User: The target is a bacterial PIN domain-containing protein: MIVVDTNIIAYLLIPGKKTAEAEKVFKRDSQWSSSRLWRSEFRNVLINYLRHEYIDLIQAFDIMNKAELLMKGREFEVPSPAILSTSFNSKCNAYDCEFVVLAKELGVKLITTDKLVLREFPAASISIDAYLSNN

The starting nanobody, numbered sequentially, is: DVQLQESGGGLVQAGGSLRLSCAASGSTLSSYIVGWWRQAPGKEREFVARIERDGKKSLADSVKGRFTISIDSAENTLALQMNRLKPEDTAVYYCFAAKSRTYWGQGTQVTVSS

Modelled complex:
């Protein structure tokens, strides 16, 4: 089991530069968990793609449905006191700390490409490249 | 939605055994990811063992071969059997459960004397 942030889900489900890497992460561990915040963030990613005309509305609905099926049963609400404490004691914002706190509470790593998160939480987070290089 | 209460902690000599128990109320543990964490004095909380909803068990490398995690569905309890205990196993042990939220017990002290 691993925790993923919204960007990792997007890399898997919206074809692009990091899709092949995200697919390798999924092949290694298909039990992806995340904060329920991912839904709100993922919808905003899809809105940006719609406004730039990279996808149409039917494609956006299909991608969102696939993401919800992927994450079904592995979405968590994270306690506000833990988010506030973790964010306040770091340089990371509360949004990023939802995923960090979840990984800490589940006893697993957060897979992320966010350089600030990786620097601020080296024990709780891991990059895609480092995760795939571990045996 | 679930309340967790640990028991079975105490003082034991190195090489001894203890069995920790976690009684759950308000919900059925089988629908949760469940596990044990520990915190030694002056250290950060450390993962010990977990059971996922599909029954997959994971243990920290430091306890593999010595500790066993199990659920008693009839009693709605989570157990940690700790064998060949070492002084470095001395910690407060916390029961944990996760579904859409995470829940923690209050902890039980385990002290291993040399």
């Amino acid at each position: 089991m691993i925790v993923v942030d919204t960007n990792i889900i997007a890399y898997l489900l919206i074809p692009g530069k990091k899709t092949a890497e995200a697919e390798k992460v999924f092949k290694r561990d298909s039990q992806w968990s995340s904060s329920r915040l991912w839904r709100s963030e993922f919808r905003n990613v899809l809105i940006n793609y719609l406004r730039h005309e990279y996808i149409d509305l039917i494609q956006a609905f299909d991608i969102m449905n696939k993401a919800e099926l992927l994450m079904k049963g592995r979405e968590f609400e994270v306690p506000s006191p833990a988010i506030l404490s973790t964010s306040f004691n770091s340089k990371c914002n509360a949004y990023d700390c939802e995923f960090v706190v979840l990984a800490k509470e589940l006893g697993v790593k957060l897979i992320t490409t966010d350089k600030l998160v990786l620097r601020e939480f080296p024990a709780a987070s891991i990059s895609i490249d480092a995760y795939l290089s571990n045996n | 939605d679930v309340q967790l209460q640990e028991s079975g902690g105490g003082l034991v000599q190195a090489g001894g055994s203890l069995r920790l128990s976690c009684a759950a109320s308000g919900s059925t543990l089988s629908s949760y990811i469940v596990g044990w964490w520990r915190q030694a004095p002056g250290k950060e909380r450390e993962f010990v063992a977990r059971i996922e909803r599909d029954g997959k068990k994971s243990l920290a490398d430091s306890v593999k071969g010595r500790f066993t995690i199990s659920i008693d569905s009839a009693e709605n309890t989570l157990a940690l059997q700790m064998n060949r205990l070492k002084p470095e196993d001395t910690a407060v042990y916390y029961c944990f459960a996760a579904k859409s939220r995470t829940y923690w017990g209050q902890g039980t002290q385990v002290t291993v004397s040399s």

All structures here are computed, and each replacement's effect is inferred from how a prediction rates the interface, not from measurement.

The first mutant is Ser100→Arg/Thr102→Val, in the nanobody's CDR3. Neither original residue has a reliable contact. How does it fare?

Expert: It ranks worse than the start, which remains the baseline. Neither design docks convincingly, so contacts cannot explain the difference.

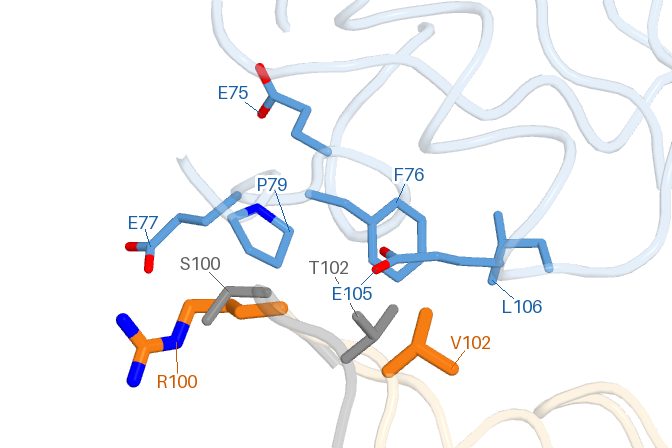
Ser100→Arg/Thr102→Val near target Phe76, Glu77 and Leu106, with old side chains gray, new ones orange and target residues blue. These views use one predicted model apiece and draw its polar contacts as dashes; only those that persist from model to model count as bonds in the text.

User: What about Arg50→Leu/Arg53→Leu in CDR2 with Lys99→Leu/Thr102→His in CDR3, all without known partners?

Expert: This mutant is inferior by the score. It gives up three positive charges, and its placement remains uncertain.

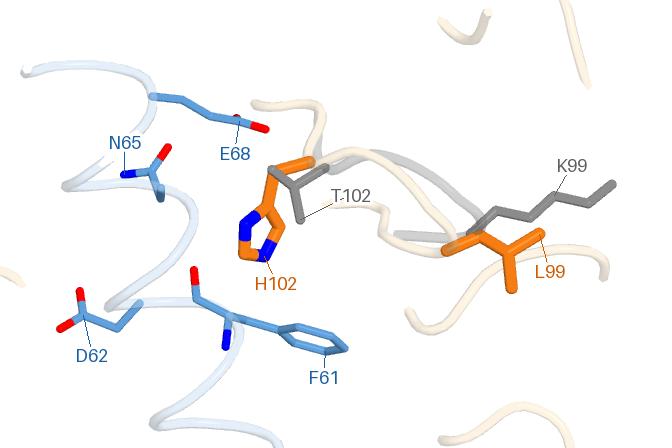
Thr102→His/Lys99→Leu near target Phe61, Asp62, Asn65 and Glu68, with the old binder laid onto the new pose.

User: And Arg50→Ala/Ala98→Val, again with no established contacts?

Expert: Binding is predicted to weaken. Shortening one side chain and branching the other still yields no dependable pose.

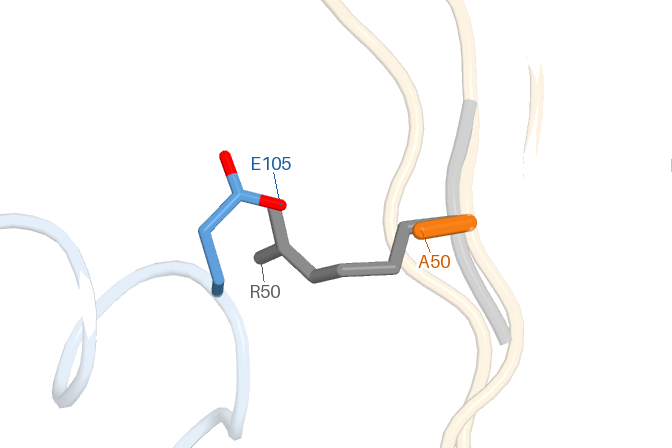
Arg50→Ala near target Glu105, with the old binder laid onto the new pose.

User: Ala98→Tyr/Ser100→Pro changes two small CDR3 residues whose partners are unknown. What follows?

Expert: It ranks worse. An added ring and a stiffer backbone leave the docking unresolved, so the starting sequence stays.

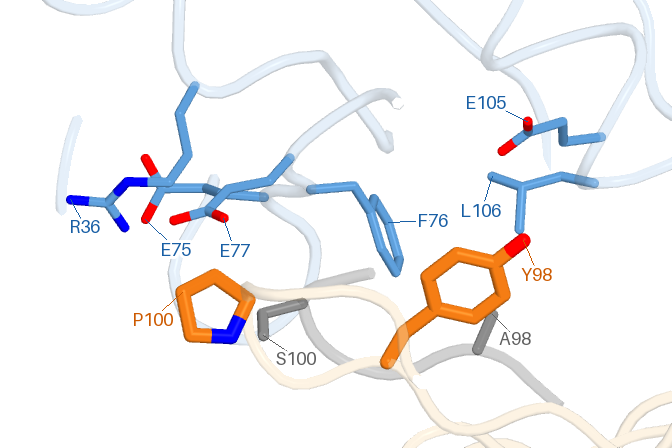
Ser100→Pro/Ala98→Tyr near target Arg36, Phe76 and Glu77.

User: Ser100→Gly/Thr102→Phe also changes two CDR3 residues with no defined contacts. How does it compare?

Expert: It is predicted to bind better and becomes the baseline, now with a credible pose. Gly100 forms a backbone-to-backbone hydrogen bond with target Glu77. Phe102 nestles against target Phe76 and Pro79, in a loop, and Leu102, Glu105 and Leu106, in a helix. An aromatic ring plausibly suits this largely hydrophobic patch, though glycine's flexibility may contribute too.

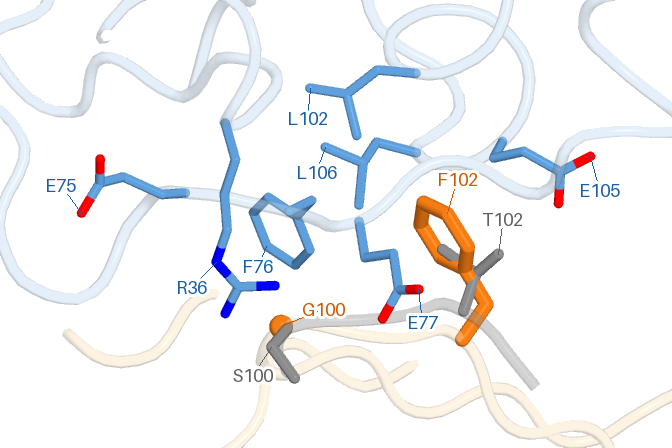
Thr102→Phe/Ser100→Gly beside target Phe76, Glu77, Leu102, Glu105 and Leu106.

User: Next is Ile33→Tyr/Phe102→Leu. Ile33, in CDR1, rests against target Met1, and Phe102 covers that patch.

Expert: The mutant is inferior by the score, and its pose becomes unreliable. Leucine may fill the patch less fully, or tyrosine may crowd Met1.

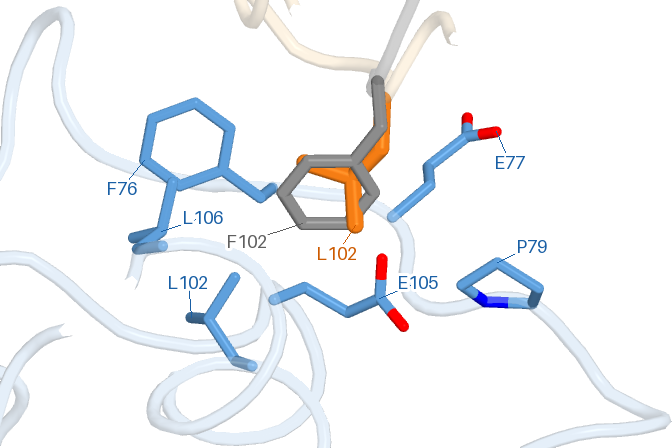
Phe102→Leu beside target Phe76, Pro79, Leu102 and Leu106.

User: What of Arg50→Tyr/Phe96→Ser? Arg50 lies against target Met1 and hydrogen-bonds to the backbone of Leu106 and Gly107. Phe96, in CDR3, grazes target Glu105 and Leu106.

Expert: It ranks far worse, with no trustworthy docking. Tyrosine probably cannot reproduce arginine's several hydrogen-bond donors, and losing the Phe96 ring could disturb the nanobody's own packing.

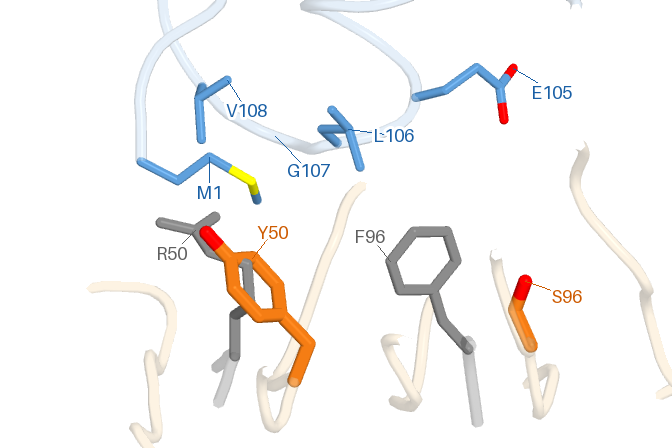
Arg50→Tyr/Phe96→Ser near target Met1, Glu105, Leu106 and Gly107.

User: And Ile33→Ala/Asp54→Gly? Ile33 touches target Met1, while Asp54, in CDR2, only brushes target Gln31.

Expert: Predicted binding is weaker, and the pose is uncertain. Isoleucine's size may suit position 33, since mutants with larger and smaller residues both fall behind, but neither isolates it.

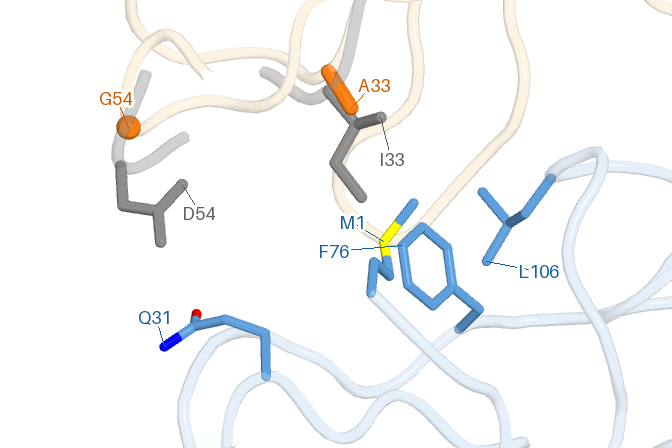
Ile33→Ala/Asp54→Gly near target Met1, Gln31, Phe76 and Leu106.

User: Arg50→Ile/Gly100→Leu replaces the residues that hydrogen-bond to the target backbone at Leu106, Gly107 and Glu77. What happens?

Expert: It is far inferior by the score and loses its defined placement. Isoleucine's side chain cannot donate hydrogen bonds, a likely cost, although leucine's share is unknown.

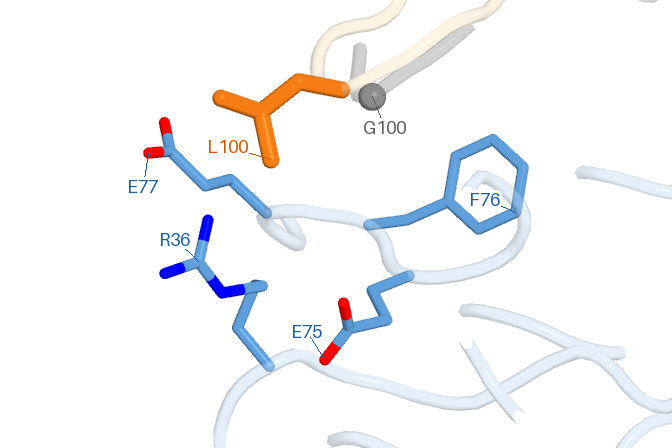
Gly100→Leu beside target Arg36, Glu75, Phe76 and Glu77.

User: How about Asp54→Asn/Lys56→Arg in CDR2? Asp54 skims target Gln31, and Lys56 lightly touches target Met1 and Asp29.

Expert: This ranks better, and both replacements join the baseline. Asn54 still just reaches Gln31, while Arg56 forms a salt bridge with Asp29. Arginine's reach and the removal of a nearby negative charge may both suit that acidic residue.

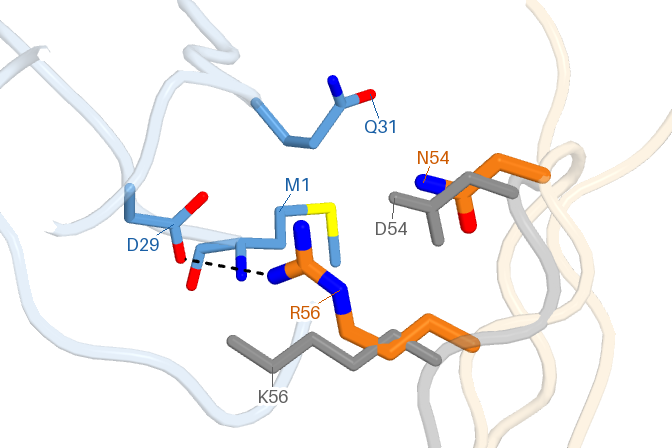
Lys56→Arg/Asp54→Asn beside target Met1, Asp29 and Gln31.

User: Consider Thr28→Pro/Gly100→Arg. Thr28, in CDR1, has no consistent target contact, and Gly100 has its backbone bond to target Glu77.

Expert: The mutant is predicted to bind worse, so the baseline stands. Pro28 makes no steady contact either. Arg100 keeps the backbone bond and adds packing and a salt bridge with Glu77, while nanobody Ile33 gains target Phe76. These favorable-looking contacts do not explain the decline.

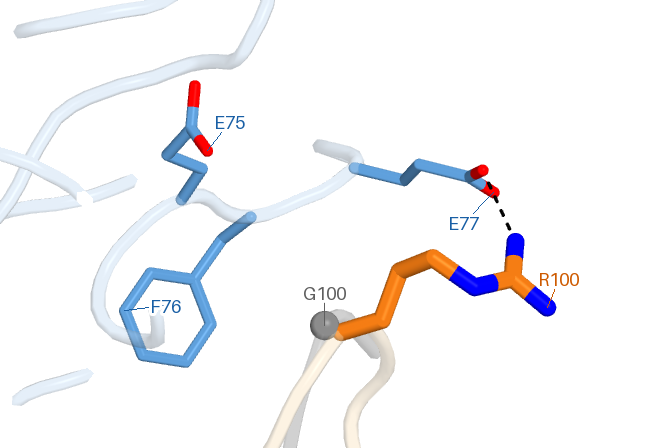
Gly100→Arg beside target Glu75, Phe76 and Glu77.

User: What about Lys99→Ile/Gly100→Pro? Lys99 grazes target Phe76, next to Gly100's bond with Glu77.

Expert: It ranks far worse. Yet Ile99 packs against Phe76, and Pro100 meets target Arg36 while keeping the backbone bond. Contacts leave this unexplained, though a branched residue followed by proline might strain CDR3.

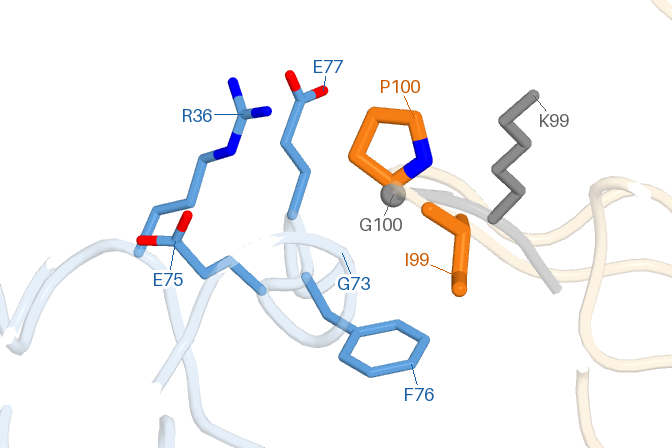
Gly100→Pro/Lys99→Ile beside target Arg36, Phe76 and Glu77.

User: Now take Ile33→Phe/Arg50→Asp/Arg53→Pro/Arg56→Lys. Ile33 and Arg50 touch target Met1, Arg50 and Arg53 bond to the backbone of target Leu106 and Gly73 respectively, and Arg56 pairs with target Asp29.

Expert: Binding is predicted to weaken greatly, and no reliable pose survives. Aspartate and proline cannot replace arginine as donors to backbone oxygens, a plausible cause, but no single replacement can be blamed.

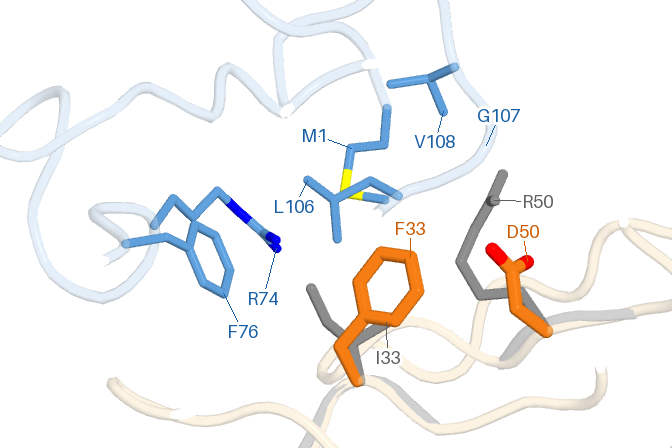
Ile33→Phe/Arg50→Asp near target Met1, Phe76, Leu106 and Gly107, with the mutant laid onto the earlier design's pose.

User: And Ser58→Gly/Lys99→Arg? Ser58, in CDR2, has no steady partner, and Lys99 only brushes target Phe76.

Expert: This is superior by the score and becomes the baseline. Gly58 and Arg99 add no contacts themselves. Elsewhere, nanobody Ile33 gains target Phe76 and Leu106, and framework Trp37 trades packing against target Gly107 for a hydrogen bond to the Glu105 backbone. The benefit may come from a small shift in how the nanobody sits.

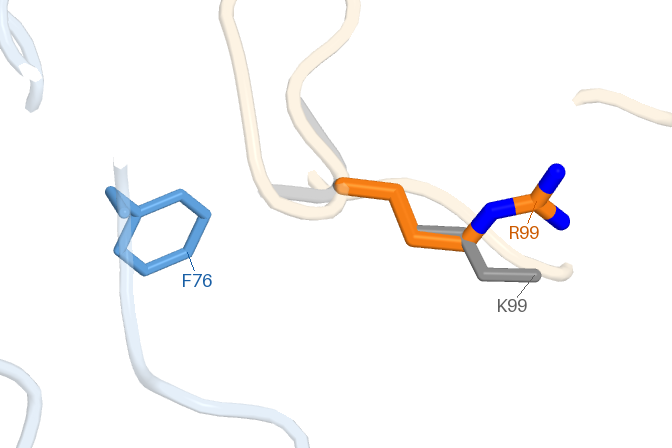
Lys99→Arg beside target Phe76.

User: How does Thr28→Pro/Val34→Thr/Gly100→Arg/Arg101→Tyr fare? The two CDR1 residues lack steady target contacts, Gly100 bonds to the target's Glu77 backbone, and Arg101 skims Phe76 and Glu77.

Expert: It is predicted to bind better, and all four enter the baseline. Pro28 and Thr34 make no lasting target contact. Arg100 keeps the backbone bond, forms a salt bridge with Glu77, and packs against it and target Arg36, despite the latter's like charge. Tyr101 lies against Glu77, and Phe102 against Phe76.

Thr28→Pro/Gly100→Arg ranked worse earlier, so context appears to matter. Tyr101 may help by relieving a run of three arginines, but Thr34 or the inherited Gly58 and Arg99 could also be responsible.

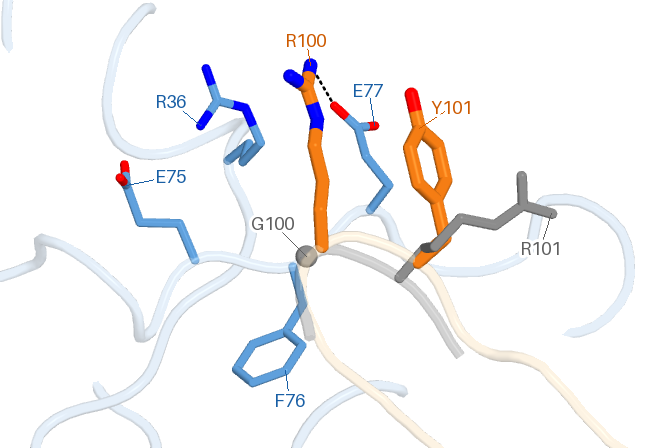
Gly100→Arg/Arg101→Tyr beside target Arg36, Phe76 and Glu77.

User: What about Arg50→His/Arg56→Glu? Arg50 holds target Met1, Leu106 and Gly107, while Arg56 now only grazes target Met1, Asp29 and Gln31.

Expert: The mutant is far inferior by the score. His50 retains only the Leu106 backbone bond, and Glu56 has no steady contact. Histidine is probably too short to do arginine's whole job, and Asp29 may repel glutamate.

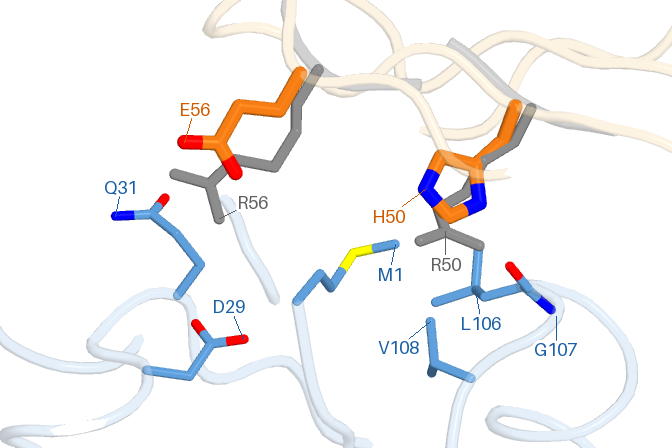
Arg50→His/Arg56→Glu near target Met1, Asp29, Leu106 and Gly107.

User: And Tyr101→Ile/Phe102→Asp? Tyr101 leans on target Glu77, and Phe102 on target Phe76, Leu102, Glu105 and Leu106.

Expert: It ranks far worse, and the docking becomes uncertain. Aspartate would put a negative charge against hydrophobic residues and Glu105, a likely penalty, though Tyr101's ring is lost as well.

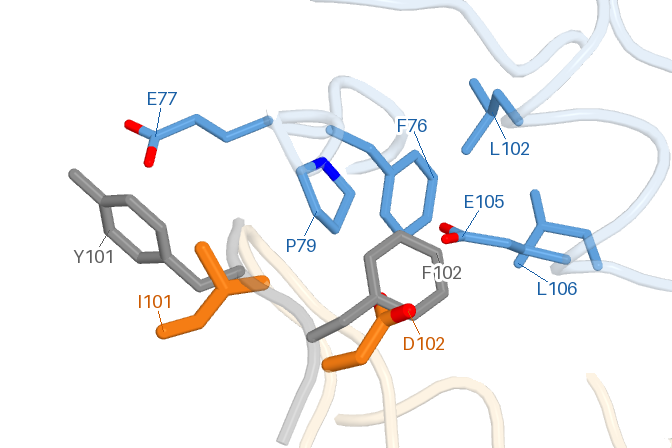
Phe102→Asp/Tyr101→Ile near target Phe76, Glu77, Leu102, Glu105 and Leu106.

User: Which design is best overall, and what does this target want?

Expert: The baseline reached with Thr28→Pro/Val34→Thr/Gly100→Arg/Arg101→Tyr ranks far better than the start and has a confidently predicted interface: DVQLQESGGGLVQAGGSLRLSCAASGSPLSSYITGWWRQAPGKEREFVARIERNGRKGLADSVKGRFTISIDSAENTLALQMNRLKPEDTAVYYCFAARRYFYWGQGTQVTVSS

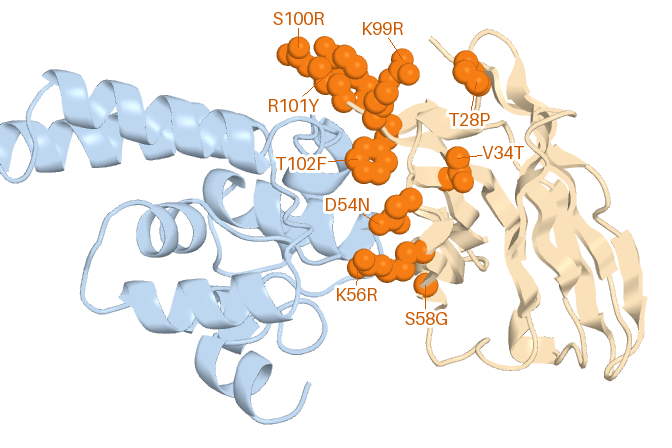
The whole final complex, with the target pale blue, the nanobody pale orange and side chains that differ from the start as orange spheres.

The predictions favor hydrophobic cover around target Phe76 and Leu106, supplied by nanobody Phe102 and Ile33, with help from Ala98 and framework Phe47. They favor long hydrogen-bond donors facing the target backbone: Arg50 at Leu106 and Gly107, and Arg53 at Gly73. Framework Trp37 bonds to the backbone of target Glu105, and Arg45 pairs with its charge.

Target Glu77 takes a backbone bond from position 100, where glycine or, in a suitable context, arginine serves, with Tyr101 alongside. Arginine is also favored at position 56, near target Asp29.

The predictions disfavor mutants that replace Arg50, resize Ile33, remove the ring at 102, put acids at 56 or 102, or put proline at 100. Every replacement came with others, so these preferences are inferences, and extra contacts alone do not guarantee a better rank.